Client: The target is a cupin domain protein from Planctomycetota.

Target sequence: MGEFNLKDFVSFSENDAVLTDLCDSEKVRVNLLCMEEGQTALENTNDQKVVVIVNTGNGYVVTGEGEQGVEEGTLIIFESGEARSLKAKTKLTALVTTILKG

Starting nanobody: EVQLVESGGGVVQPGRSLRLSCAASGFPFRHYSMHWVRQAPGKGLEWIGNIYVKGNTNYNPSLKSLVTISRDDSTNTLYLQMNSLRAEDTAIYYCARNKPYGSSYDYDDFYWGKGTLVTVSS

Predicted structure:
């Protein structure tokens, strides 16, 4: 169990969004997600509940209902089975918590 | 793109020590927890342990006294040190990384190396 300063793990890549493993426990996984402008993420989160909080930057959540803008401090909760992706409008960092079936 | 290549396996006598290496490429190694898993002949997969991004480790309790996992982020290399080897430690040893957002408790959620065979024999 430990404390993290997120700035120590921020890293961006032009090829793909960068995902850092912060916590890997029995039923919960926590990652820092870092996206360059135009990158997408979360499309491959399958049938799991996922909670996202935008740490820095701006983007869009895309679902079957359409697009919704997100910004620093936005909390998004995806239920298991909901189509989802996150698109970065600017450089964007977010915490992603995944609820695991164990 | 994710590639994990284990090395250092071979035939060793009981009681000896052996260090295995896993060369990682195709991903930013320092950002990922890494795992060692083994499979003895005729048995299922047995998780050995993992190492987190901050370098702390967690081990299978049955193996804790025999193994040490370490990492070198400057060379993208994962290590498994095994001591006091026994015949029952004969196995294929794999390094592994979780798939994005995957569970460490589901082997389908891993990218796997090709494995390196360790044979402990007189």
């Amino acid at each position: 169990m430990g404390e993290f300063n997120l700035k120590d793990f921020v890293s961006f890549s032009e090829n793909d969004a960068v995902l850092t493993d912060l916590c890997d426990s029995e039923k919960v996984r926590v990652n820092l997600l870092c996206m360059e402008e135009g990158q997408t993420a979360l499309e491959n989160t399958n049938d799991q509940k996922v909670v996202v909080i935008v740490n820095t930057g701006n983007g869009y959540v895309v679902t079957g209902e359409g697009e919704q803008g997100v910004e620093e401090g936005t909390l998004i909760i995806f239920e298991s089975g909901e189509a989802r992706s996150l698109k970065a409008k600017t450089k964007l960092t977010a915490l992603v918590t995944t609820i695991l079936k164990g | 793109e994710v590639q994990l290549v284990e090395s250092g396996g071979g035939v060793v006598q009981p009681g000896r020590s052996l260090r295995l290496s896993c060369a990682a490429s195709g991903f930013p190694f320092r950002h990922y927890s890494m795992h060692w898993v083994r499979q003895a002949p005729g048995k299922g997969l047995e998780w050995i342990g993992n190492i987190y991004v901050k370098g702390n480790t967690n081990y299978n309790p049955s193996l804790k006294s025999l193994v040490t996992i370490s990492r070198d982020d400057s060379t993208n290399t994962l290590y498994l040190q095994m001591n006091s080897l026994r015949a029952e430690d004969t196995a294929i040893y794999y390094c592994a990384r979780n798939k994005p957002y995957g569970s460490s408790y589901d082997y389908d959620d891993f990218y796997w190396g090709k494995g390196t065979l360790v044979t402990v024999s007189s």

Consultant: All structures and binding outcomes discussed here are computed rather than measured.

Client: The first trial makes S33R and N98W in the nanobody. What happens?

Consultant: The pair ranks lower than the start. Originally, S33 in CDR1 hydrogen-bonds through its backbone to target D21, and N98 in CDR3 bonds to target R29. The variant cannot be placed reliably, so neither mutation can be singled out. The start remains the template, the best design so far, on which each trial builds.

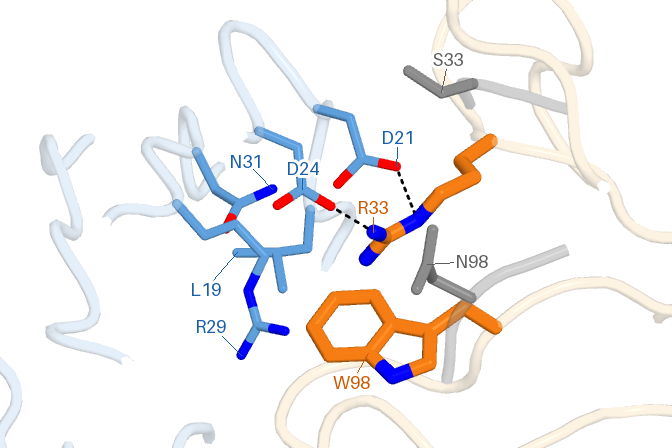
S33R and N98W near target D21, D24 and R29, with old side chains gray, new ones orange and target residues blue. Only one of the repeated predictions is pictured each time, with dashes for its possible hydrogen bonds; the text counts only contacts that most of the models share.

Client: What about Y52S and V53I in CDR2?

Consultant: They give a predicted gain, and both enter the template. S52 gives up the tyrosine's contacts with target D24. However, where valine touched target F9, I53 also reaches F4 and D21. Fuller packing against those aromatic rings may be the reason, though the mutations are not tested separately.

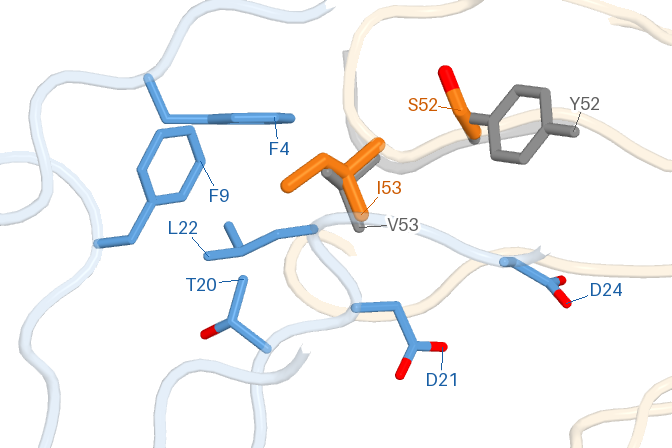
Y52S and V53I with target F4, F9, D21 and D24.

Client: And S33G with N98D?

Consultant: That scores far below the template. Binder S33 lay against target D21 and D24, and N98 bonded to target R29, but no dependable binding mode emerges now. Glycine may loosen CDR1, or aspartate may be repelled by the nearby target acids.

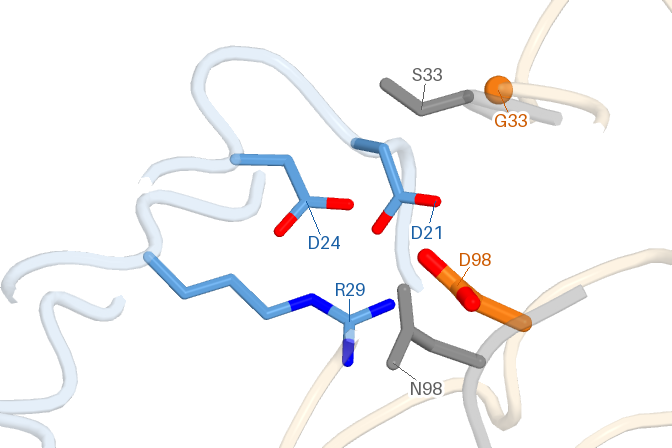
S33G and N98D beside target D21, D24 and R29.

Client: How do I53F and K54G fare?

Consultant: The calculation strongly disfavors them. Both old residues rested on target F4, and K54 also bonded to the backbone of target E3. With the new arrangement uncertain, I can only suggest that phenylalanine overfills the patch or that the lysine is missed.

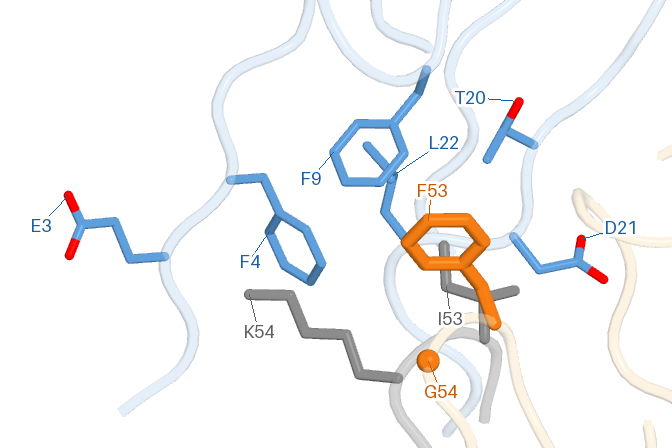
I53F and K54G near target E3, F4 and F9.

Client: What comes of H31Q and Y32E in CDR1?

Consultant: A predicted loss. Q31 keeps the backbone pairing with target D21 but lacks histidine's hydrogen bond to target T20. E32 drops tyrosine's contacts with target L19 and brings a negative charge close to that same D21. Either change could be costly.

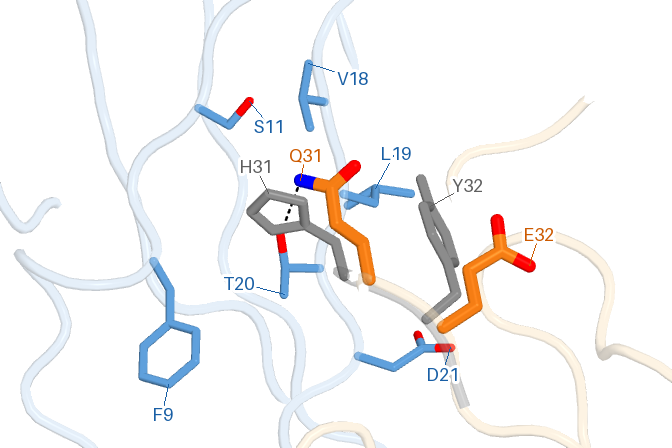
H31Q and Y32E with target L19, T20 and D21.

Client: Suppose CDR3 takes S103G and S104G.

Consultant: This design ranks higher and becomes the template. S103 packed against target L100, and S104 bonded to target D24 and R29, whereas the glycines only graze the surface. Elsewhere, binder N98 switches its hydrogen bond from R29 to D24, binder N50 bonds to D24's backbone, and the backbone of binder K99 bonds to R29. Some other contacts go, but a more flexible loop may let its neighbors settle better.

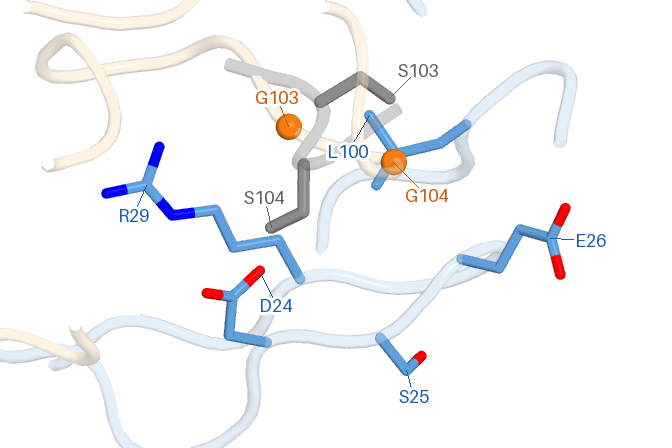
S103G and S104G near target D24, R29 and L100.

Client: What does the adjacent Y105Q do?

Consultant: It scores below the template. Tyrosine lay across target S25 and E26, while glutamine finds no lasting partner. The broad ring probably supplies packing that a slender, flexible chain cannot.

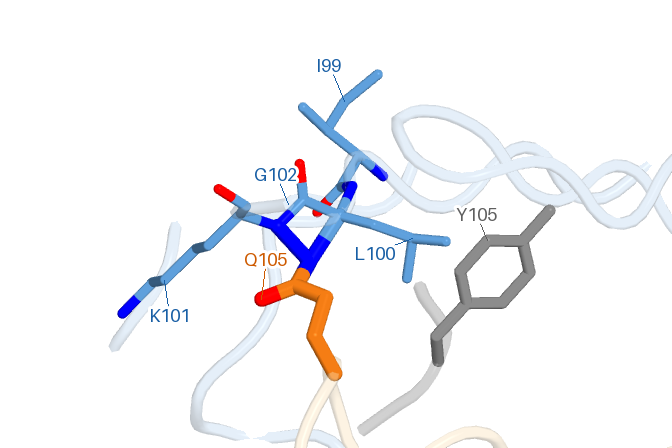
Y105Q near target I99, L100 and K101, with the old binder laid onto the new pose.

Client: And H31F with H35A in CDR1?

Consultant: Together they bring a large predicted loss. H31 hydrogen-bonded to target T20, and H35 to target D24. Neither new side chain can make such bonds, a plausible cause, although there is no trustworthy model of the complex to confirm it.

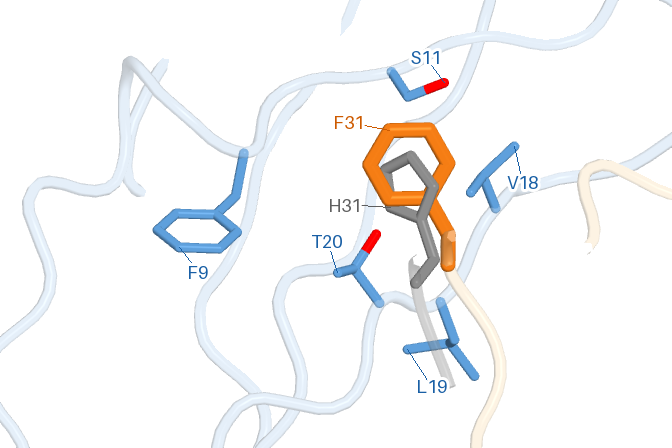
H31F beside target V18, L19 and T20.

Client: How does Y32K compare?

Consultant: It ranks about level, so the template keeps Y32. The tyrosine only brushed the target, while lysine forms a salt bridge with target D21. Meanwhile, binder K99 and P100 lose their backbone bonds to target R29, which may cancel the benefit of pairing opposite charges.

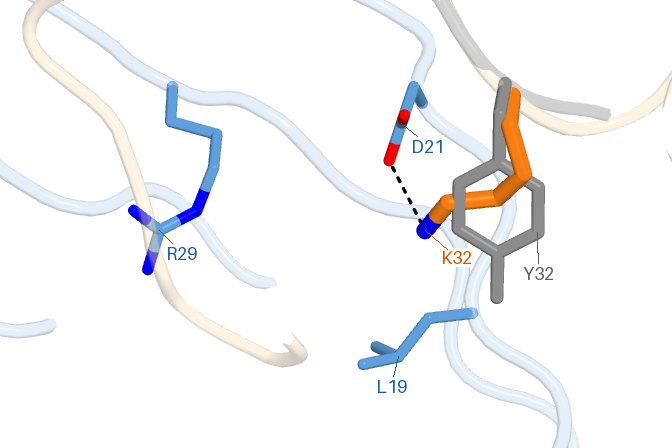
Y32K with target L19, D21 and R29.

Client: What about H31T alone?

Consultant: The calculation disfavors it. Threonine still touches target T20 and keeps the backbone pairing with target D21, but the hydrogen bond to T20 disappears. Glutamine lost it too, suggesting that histidine has the reach and geometry for this bond and that polarity alone is not enough.

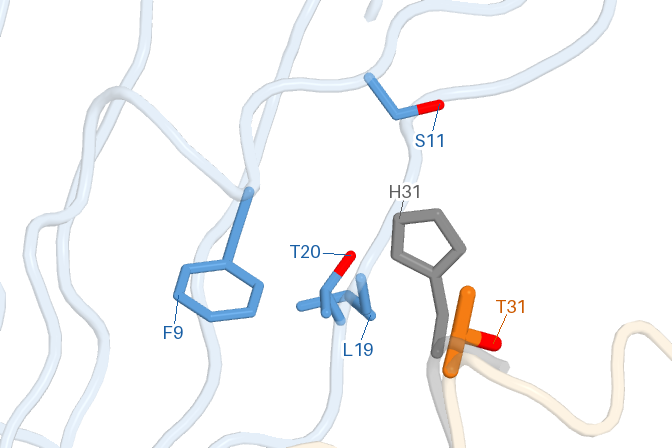
H31T near target L19 and T20.

Client: Back in CDR3, how does G103Y do?

Consultant: It ranks lower. Glycine skimmed target R29 and L100, whereas tyrosine reaches target D47. Binder N50 loses its bond to target D24, and binder P100 its bond to R29, so accommodating the ring may shift the rest of the interface.

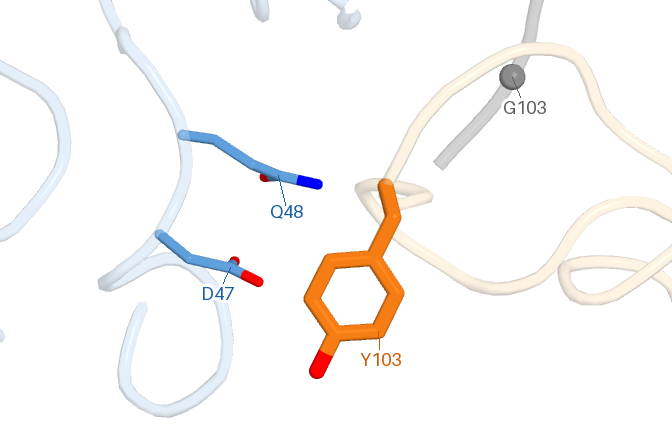
G103Y beside target D47 and Q48, with the old binder laid onto the new pose.

Client: And G103E at the same position?

Consultant: That falls far below the template. Glycine made only light contact here, and the glutamate variant has no reliable placement. Repulsion from target D47 is conceivable, and alongside the tyrosine result, it suggests this position does best staying small.

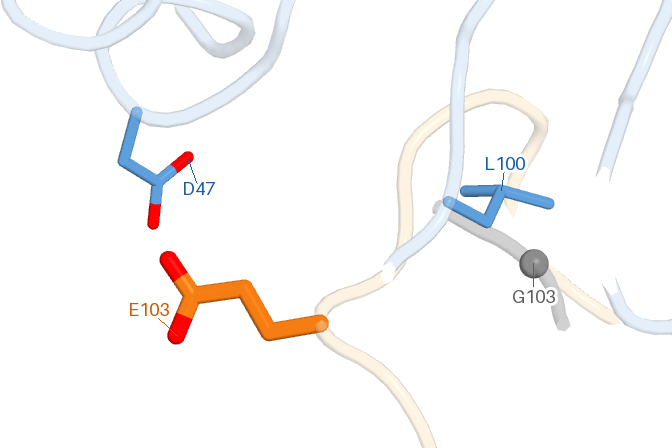
G103E near target D47 and L100, with the variant laid onto the earlier design's pose.

Client: What follows from Y101D?

Consultant: The predicted loss is large. This CDR3 tyrosine nestled against target L19, L42 and T45 and bonded to the backbone of L42. Aspartate touches target N44 instead. A short, charged side chain seems a poor substitute for a ring covering leucines.

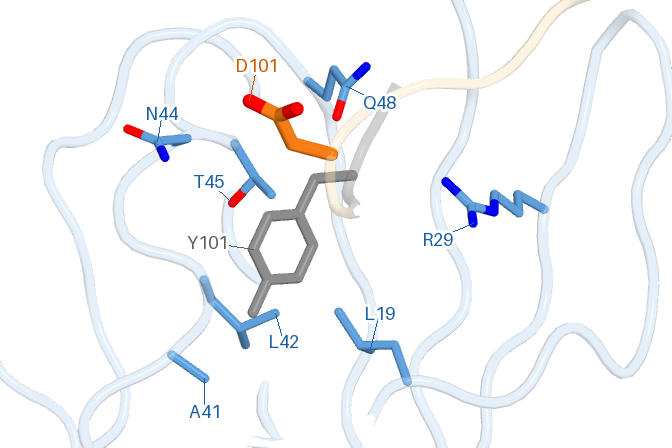
Y101D with target L19, L42, N44 and T45.

Client: What if Y101F is combined with S33R?

Consultant: The combination ranks far lower. Binder S33 contacted target D21 and D24, and binder Y101 covered the leucine patch, but the new contacts cannot be established. Phenylalanine keeps the ring without its hydroxyl. S33R also appeared in an earlier losing pair, which casts suspicion on arginine without isolating it.

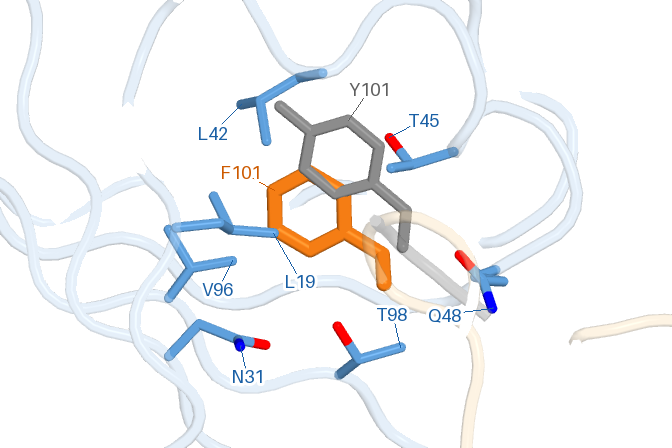
Y101F near target L19, L42, T45 and V96.

Client: How about G104S and Y105S?

Consultant: They are strongly disfavored by the calculation. The restored S104 makes only glancing contact, as glycine did, while S105 loses tyrosine's hold on target S25 and E26. Binder N98 also swings from target D24 back to R29. This fits Y105Q in pointing to the ring's value, though both mutations may contribute.

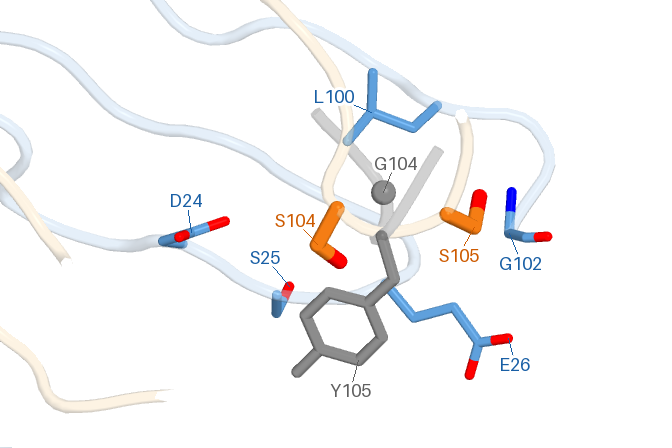
G104S and Y105S beside target D24, S25 and E26.

Client: And S33Y in CDR1?

Consultant: It scores above the template and is carried forward. Y33 keeps serine's backbone bond to target D21, extends its packing from D24 alone to target D21, L22, C23 and D24, and hydrogen-bonds to the backbone of L22. A flat ring with a polar tip appears well suited to lying along this strand, so size alone is unlikely to explain the arginine results.

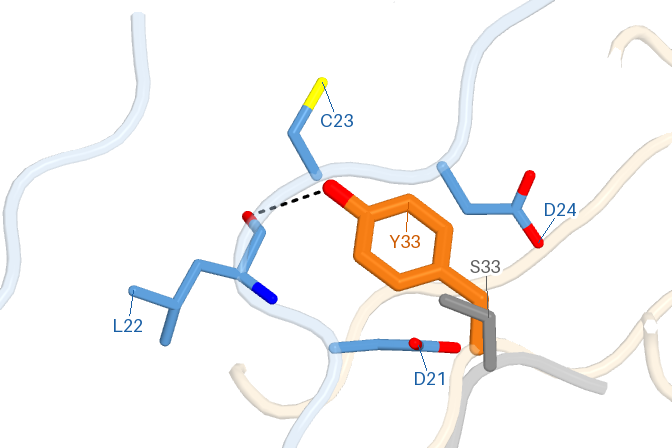
S33Y with target D21, L22, C23 and D24.

Client: Which design is best overall?

Consultant: The one carrying S33Y, Y52S, V53I, S103G and S104G. It ranks far above the start, and its interface is predicted with confidence.

Final sequence: EVQLVESGGGVVQPGRSLRLSCAASGFPFRHYYMHWVRQAPGKGLEWIGNISIKGNTNYNPSLKSLVTISRDDSTNTLYLQMNSLRAEDTAIYYCARNKPYGGGYDYDDFYWGKGTLVTVSS

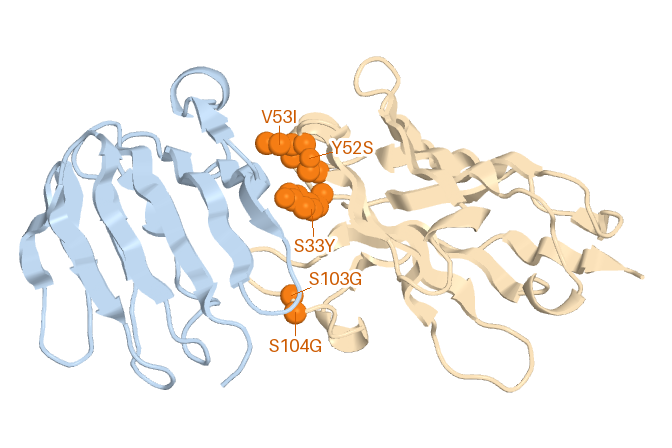
The whole final complex, with the target pale blue, the binder pale orange and side chains that differ from the start as orange spheres.

Client: So what does this target want from a binder?

Consultant: The predictions favor hydrogen bonds and close packing along the target strand from T20 to D24. On the binder, that means histidine at 31 for T20, tyrosine at 33 along the strand, and polar H35, N50 and N98 around D24. Beside these, the branched hydrophobic I53 covers target F4 and F9, while binder K54 reaches the backbone of target E3.

In CDR3, they favor tyrosine at 101 against target L19, L42, T45 and V96, and tyrosine at 105 over target S25 and E26, with flexible glycines at 103 and 104 between them.

They disfavor trading either CDR3 ring for a smaller polar residue, replacing binder H31, or putting bulk or negative charge at 103. Arginine at 33, acids at 32 or 98 and phenylalanine at 53 also look risky, though that evidence comes only from paired mutations. A new contact, even a salt bridge, may bring no predicted gain if existing bonds are lost along the way.